The target is a two-component system response regulator from Bacteroidota, possibly just one domain of it.

Target sequence: MKKKLMAIDDEKSIRFILESTFKSDYDIISWDNGLDALNDLQSGNLPDLIICDIEMPQMDGFEFITQVRASGFFDDIPLIMLSGKEDSKDKVRCFETGADDYLLKPFNPKELKARISRRLKSRDMFLERFGN

Starting binder: SVEEEVLEKLEKLVKAFAAAGADWEPLTKAVDAILDAIDEAEDDDDPDSDEKLKAALERVVKELLAEIDEVRRARQ

Computed backbone of the complex, before any changes:
Amino acid sequence: MKKKLMAIDDEKSIRFILESTFKSDYDIISWDNGLDALNDLQSGNLPDLIICDIEMPQMDGFEFITQVRASGFFDDIPLIMLSGKEDSKDKVRCFETGADDYLLKPFNPKELKARISRRLKSRDMFLERFGN
Amino acid sequence: SVEEEVLEKLEKLVKAFAAAGADWEPLTKAVDAILDAIDEAEDDDDPDSDEKLKAALERVVKELLAEIDEVRRARQ
Repeated sequence: MKKKLMAIDDEKSIRFILESTFKSDYDIISWDNGLDALNDLQSGNLPDLIICDIEMPQMDGFEFITQVRASGFFDDIPLIMLSGKEDSKDKVRCFETGADDYLLKPFNPKELKARISRRLKSRDMFLERFGN
Repeated sequence: SVEEEVLEKLEKLVKAFAAAGADWEPLTKAVDAILDAIDEAEDDDDPDSDEKLKAALERVVKELLAEIDEVRRARQ
């Protein structure tokens, strides 16, 4: 059974690229805003990993991470942040808010694939030893 | 339909571009252009819309394949 990815980015081209890149190896679902993605999580449709853009209107990536990590139900899902600008303060803030990884756009799609695989492997190992 | 054929070719192009490890930015611009062209074709009763969409795809394919070739030459 394929691992499930959730991607959140307000740019339709990014959603198309992520879906096209990953759908052969993963079950990927994308959202164009954080609120709808959060509602999907709250309905019980839990992904194995989240890819979330920082710069989004209304609910930005920092607000989204905060909500995910505040939940007792889905607070441990691995989360990779995407940023459109180089800013060491944003990188630090991403990790302090609860992101597991951070990539600056534009990035190498092979690098994103490798980061996703690494985070999913780490989660599987944790769940096998300590999971419920 | 022409739109479905364009989307399938675009998807294959995205996969090839990602496999080559090229920069994300030219890819996003190309995909934006195609998705915008599809939206305009659906909203516009233009008899030339299919030909315009095919032309947009051919331009994007040429540009992205050139980027892929650039990356492959840089690795030699």

Every structure here came from a model, and every effect on binding was predicted from those structures rather than measured.

Step 1 swapped A20F, W24F, L27Q and T28D into the starting binder, which became much less likely to bind, by the model. No reliable pose emerged. L27 and T28 had rested on the target's I17 and I14, so a polar and a charged replacement may have suited that greasy patch poorly. The start remained the template.

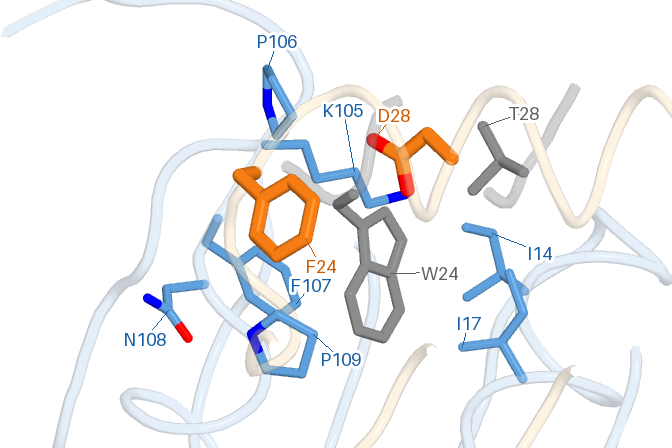
W24F and T28D, laid onto the earlier pose near target I14, I17 and P106 to P109, with old side chains gray, new ones orange and target residues blue. Only one of the repeated predictions is pictured each time, with dashes for its possible hydrogen bonds; the discussion ignores those that don't recur across predictions.

Step 2 brought A18Y, A19E, D23N and T28I, and the model found binding more likely. Alanine 18 had touched only the target's P109, while tyrosine also reached T21 and K110. Isoleucine 28 added target I17 to the existing I14 contact, plausibly a better hydrophobic match. All four swaps entered the template.

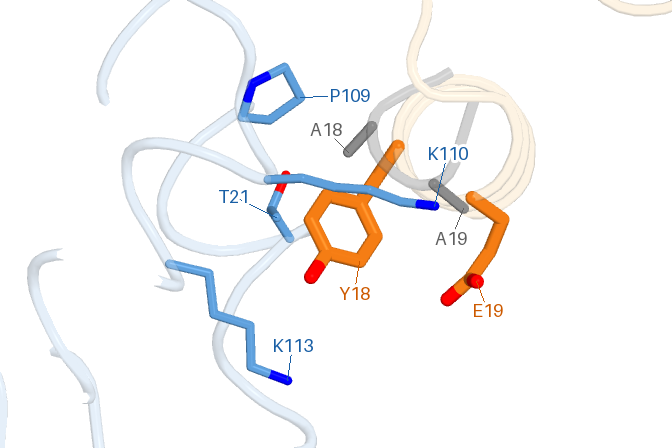
A18Y and A19E beside target T21, P109, K110 and K113.

With L7F, L27F, L35I and D36V in step 3, the modelled chance of binding fell sharply. The phenylalanines kept the leucines' partners, target F16 and I17, but valine could not replace D36's salt bridge to target K12. The template stayed.

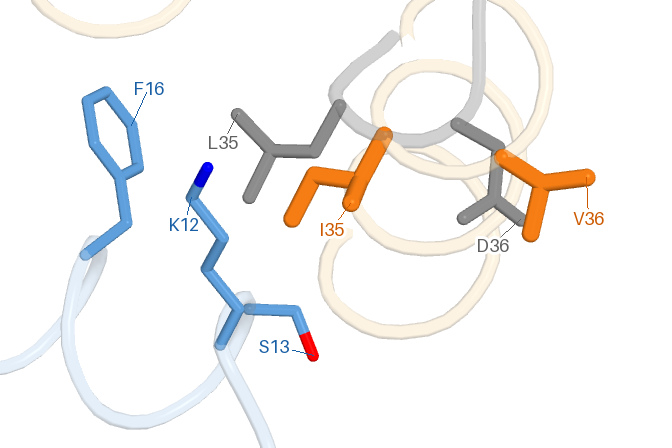
L35I and D36V with target K12, S13 and F16.

Step 4 tried W24S and E25G at the start of the binder's second helix, making it more likely to bind, by the model. Tryptophan had spread across target I17, L18, F107 and P109. Serine kept P109 and hydrogen-bonded to the F107 backbone through both side chain and main chain. Glycine gave up most of E25's contact with target P106, but the binder's N23 gained a hydrogen bond there and I28 packed against it. Smaller residues may have let this end settle against the target's loop. Both swaps were kept.

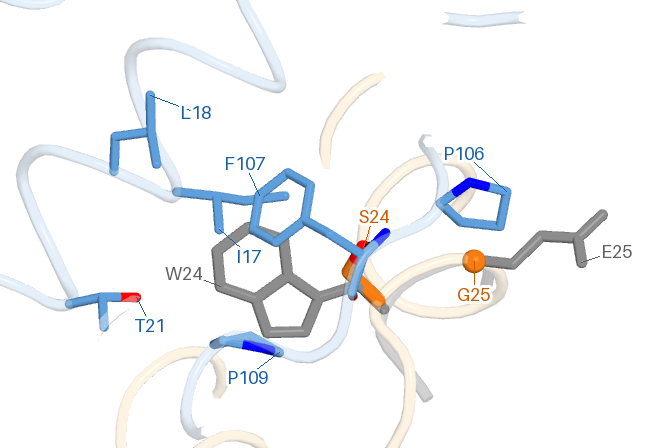
W24S and E25G near target I17, L18, P106, F107 and P109.

G21Y, S24W, I28Y and D32Y, in step 5, left the binder far less likely to bind in the model. The tyrosines at 21 and 28 found new hydrogen bonds, but those to target N108, F107, P106 and S13 disappeared. So much bulk probably disturbed the fit, and none of it was retained.

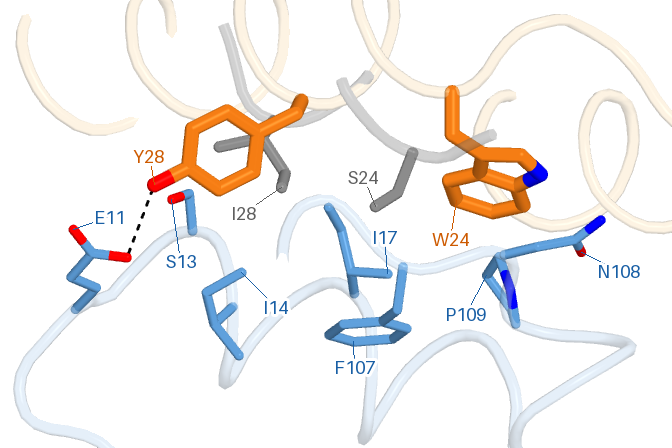
I28Y and S24W with target residues including E11, I14, I17 and P109.

Step 6 combined L10V, E11I, L35V and D36L, and predicted binding became much less likely. The valines still touched target F16 and K12, respectively. However, hydrophobic residues at 11 and 36 erased the salt bridges to target K23 and K12, a plausible cost. The template was unchanged.

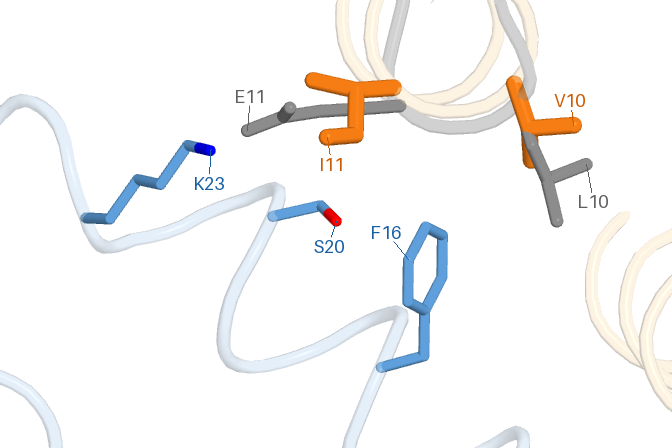
E11I and L10V beside target F16, S20 and K23.

In step 7, L7P, Y18A and I28T made the design far less likely to bind, by the model. Alanine kept only target P109, and threonine merely grazed I14 and I17, where isoleucine had packed. Proline may also have strained the binder's first helix. The set was dropped.

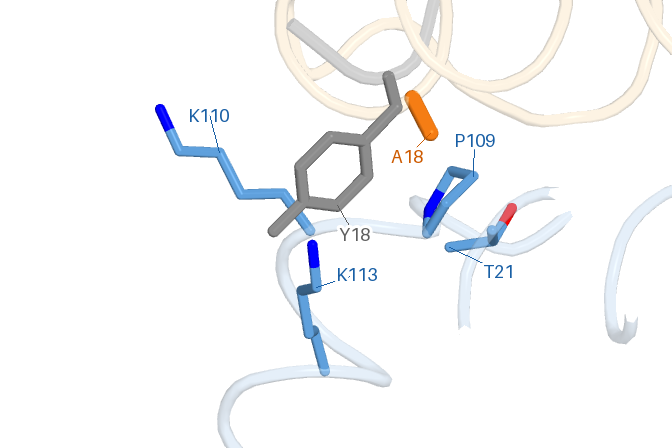
Y18A with target T21, P109, K110 and K113.

Step 8 paired N23L with I28L, and the model rated binding much less likely. Leucine 23 could not make asparagine's hydrogen bond to the target's P106 backbone, and leucine 28 traded P106 for S13. Both thus let go of the same proline, which may explain the loss. Neither was kept.

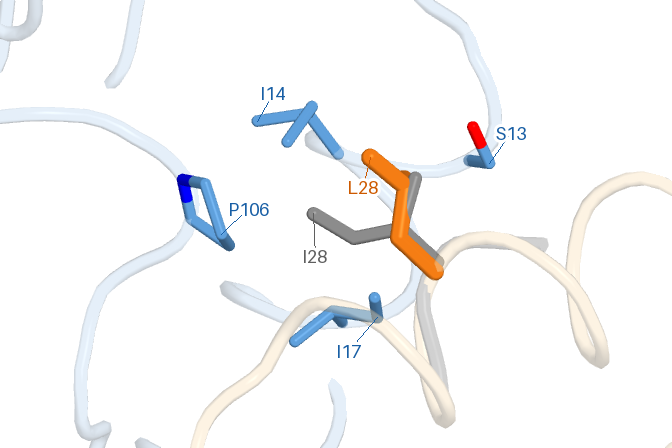
I28L among target S13, I14, I17 and P106.

Step 9 made Y18A, A22I and D36N, yielding a binder more likely to bind, by the model. Position 18 again shrank to a single partner, target P109, while the binder's E19 gained a salt bridge to target K113. Isoleucine 22 only brushed the target, and N36 held target K12 by a hydrogen bond in place of a salt bridge. This became the template, suggesting that Y18A alone had not sunk step 7.

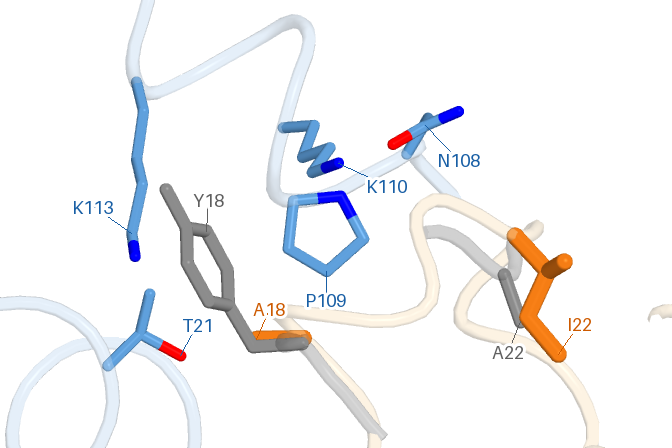
Y18A and A22I near target T21, N108, P109, K110 and K113.

After A18G, S24K, D32N and L35I in step 10, binding looked far less likely to the model, which found no dependable pose. Glycine could have loosened the first helix, and lysine may not have fitted where serine met the target's F107 backbone. The template stood.

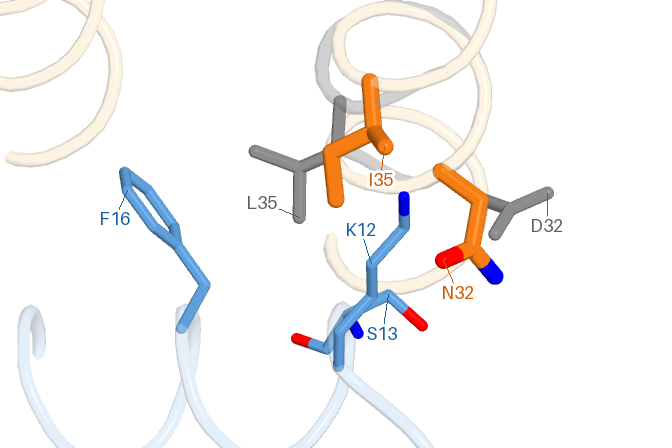
L35I and D32N, overlaid on the earlier pose by target K12, S13 and F16.

Step 11 introduced E11T, L27M and D39W, and the predicted likelihood of binding dropped steeply. Methionine still lay on target I17, but threonine lost the salt bridge to target K23 and tryptophan the one to K12. Leaving both lysines without those partners was probably costly, and the swaps were discarded.

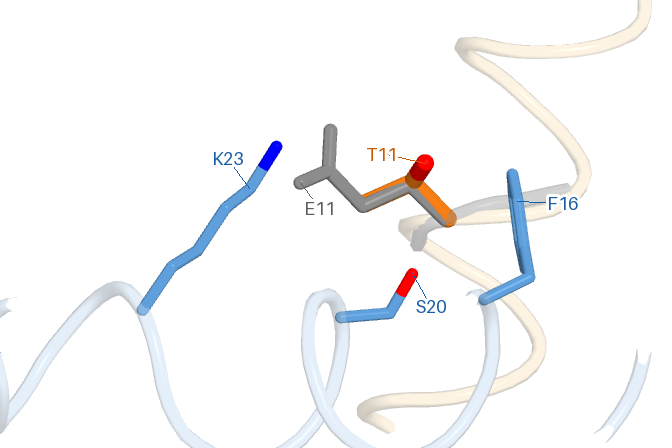
E11T beside target F16, S20 and K23.

A18L and L35D followed in step 12, giving a design much less likely to bind, by the model. Leucine 18 added contacts with target T21 and K110. Aspartate 35 formed a salt bridge to target K12 but left F16, and the binder's V14 lost target F16 and I17. The new charge pair apparently did not pay for the lost packing, so the template stayed.

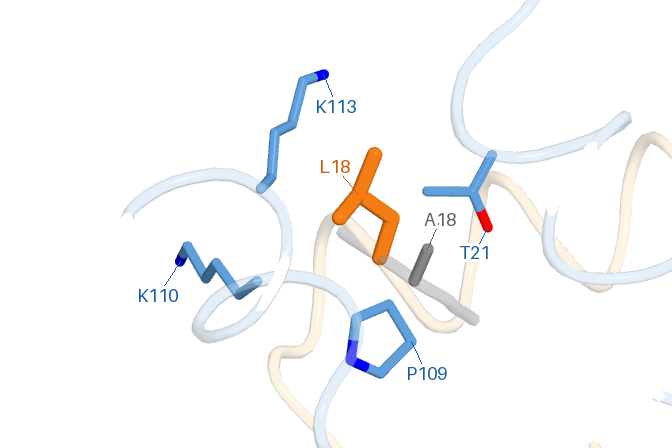
A18L with target T21, P109, K110 and K113.

Step 13 installed A18F and S24W, and the model judged binding far less likely. Both rings touched more of the target, with tryptophan reaching I17, L18, T21 and L112. Yet serine's side-chain hydrogen bond to target F107 went, as did E19's salt bridge to target K113. Those polar links may have mattered more than the added surface. The pair was set aside.

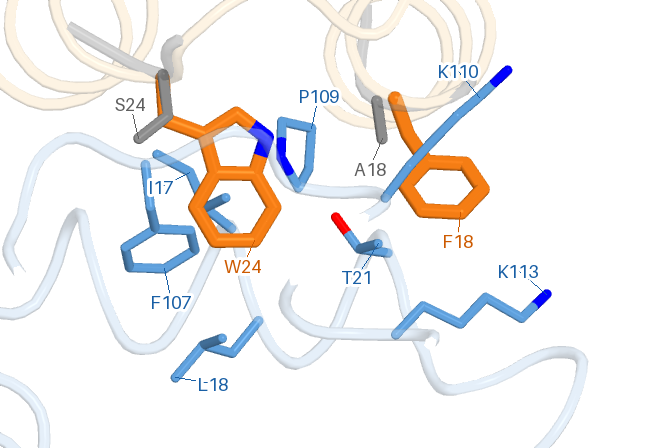
S24W and A18F near target I17, L18, T21, F107, P109 and K113.

In step 14, L7M, G21A, V31I and L35F made modelled binding much less likely. All four positions kept their partners, including target F16, and only the binder's K15 lost a contact, with target S20. The contacts do not explain so large a drop. The template held.

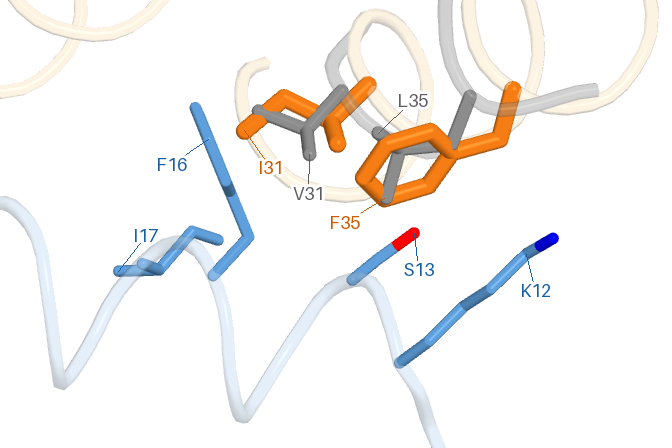
V31I and L35F against target K12, S13, F16 and I17.

Step 15 made E11S, K15Q, S49D and E67L, and the binder was more likely to bind, by the model. Serine 11 gave up the salt bridge to target K23 but hydrogen-bonded to both K23 and S20 and touched F16. Glutamine 15 bonded to the target's S20 backbone, where lysine had only packed. Positions 49 and 67, in the third helix, made no lasting target contact, though an indirect effect was possible. All four joined the template.

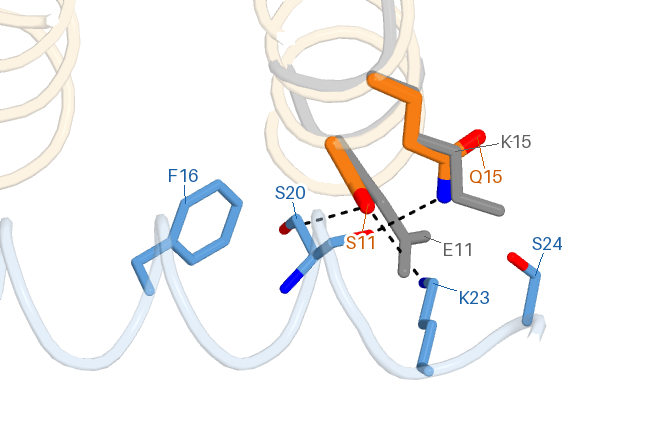
E11S and K15Q with target F16, S20, K23 and S24.

L7W, I22S, L27R and L35Y came in step 16, and the model's prospects for binding fell a long way. No trustworthy pose was found. The three leucines had covered target F16 and I17, and a charged arginine seems a poor partner for I17. Nothing was carried forward.

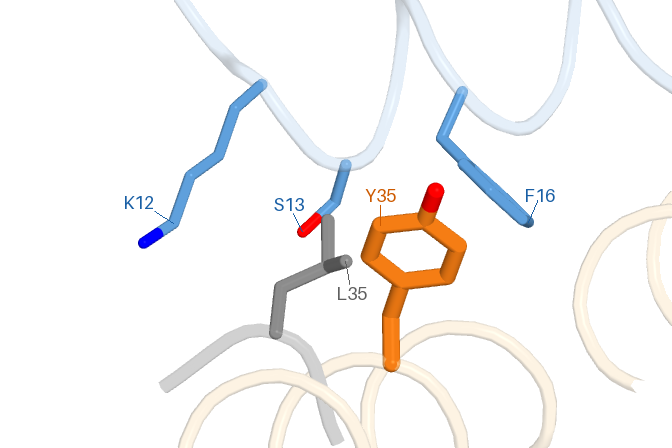
L35Y, placed on the earlier pose near target K12, S13 and F16.

Step 17 used L7V, L27E and L35Y, producing a binder far less likely to bind, by the model, and without a credible pose. Either charge at 27 had now accompanied a loss, consistent with target I17 favoring a nonpolar neighbor, although both variants also changed 7 and 35. The template remained.

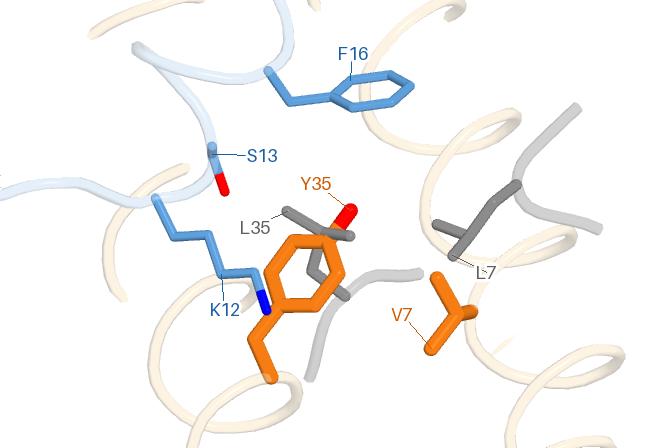
L35Y and L7V with target K12, S13 and F16.

With L10N and N23Y in step 18, predicted binding became much less likely, and the pose was uncertain. Asparagine put a polar group where leucine had met target F16, while tyrosine removed the amide that bonded to target P106. Either could have been responsible, and neither was adopted.

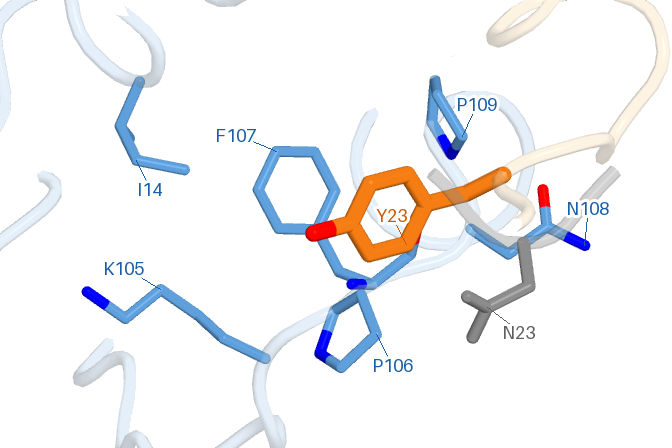
N23Y, superimposed on the earlier pose near target I14 and K105 to P109.

Step 19 swapped in V31L and D32A, which the model found far less likely to bind. It could not place the binder with confidence. Valine had nestled among target S13, F16 and I17, where leucine may have been too long, and alanine lacked aspartate's hydrogen-bonding side chain for S13. Both were rejected.

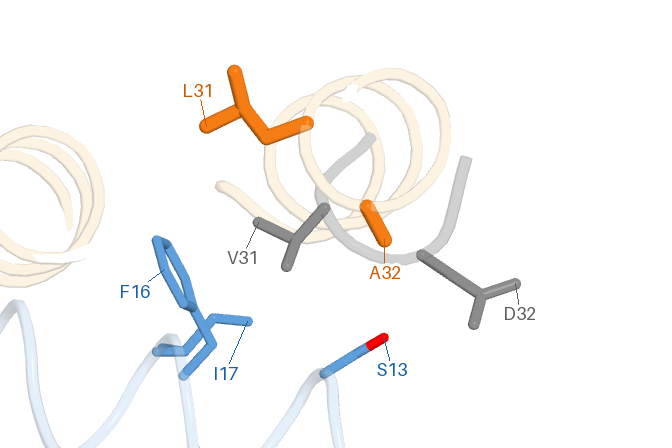
V31L and D32A, laid onto the earlier pose by target S13, F16 and I17.

The best design was the template from step 15. It had a confidently predicted interface and was far more likely to bind than the start, by the model.

Final binder: SVEEEVLEKLSKLVQAFAEAGINSGPLIKAVDAILNAIDEAEDDDDPDDDEKLKAALERVVKELLALIDEVRRARQ

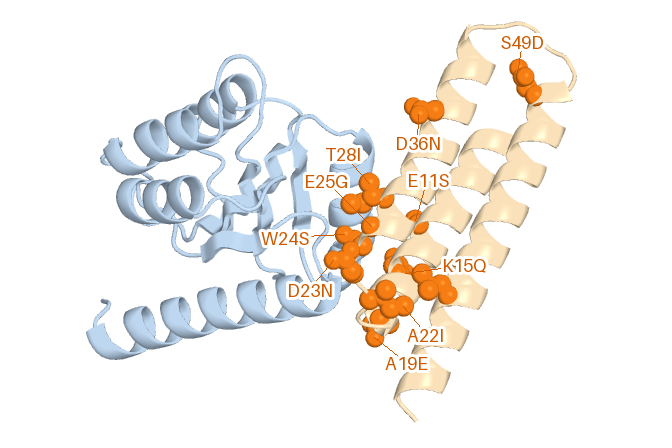
The whole final complex, with the target pale blue, the binder pale orange and side chains that differ from the start as orange spheres.

For this target, the predictions favor a core of aliphatic side chains over its I14, F16 and I17, supplied by the binder's L7, L10, V14, L27, I28, V31 and L35. At the target's P106 to P109 stretch, they favor compact binder residues: A18 for packing, and G21, N23 and S24 for hydrogen bonds to the loop. Around the edges they favor polar partners, with binder S11 and Q15 at target S20 and K23, E19 at K110 and K113, D32 at S13, and N36 and D39 at K12. Neutral hydrogen bonders could stand in for salt bridges at 11 and 36.

The predictions argue against polar or charged residues in the core, hydrophobic ones at 11, 23, 36 or 39, and a return to bulk at 24. More contact alone was no guarantee of a gain. Because every step combined swaps, these preferences are inferences from groups of changes, and no single swap was tested alone.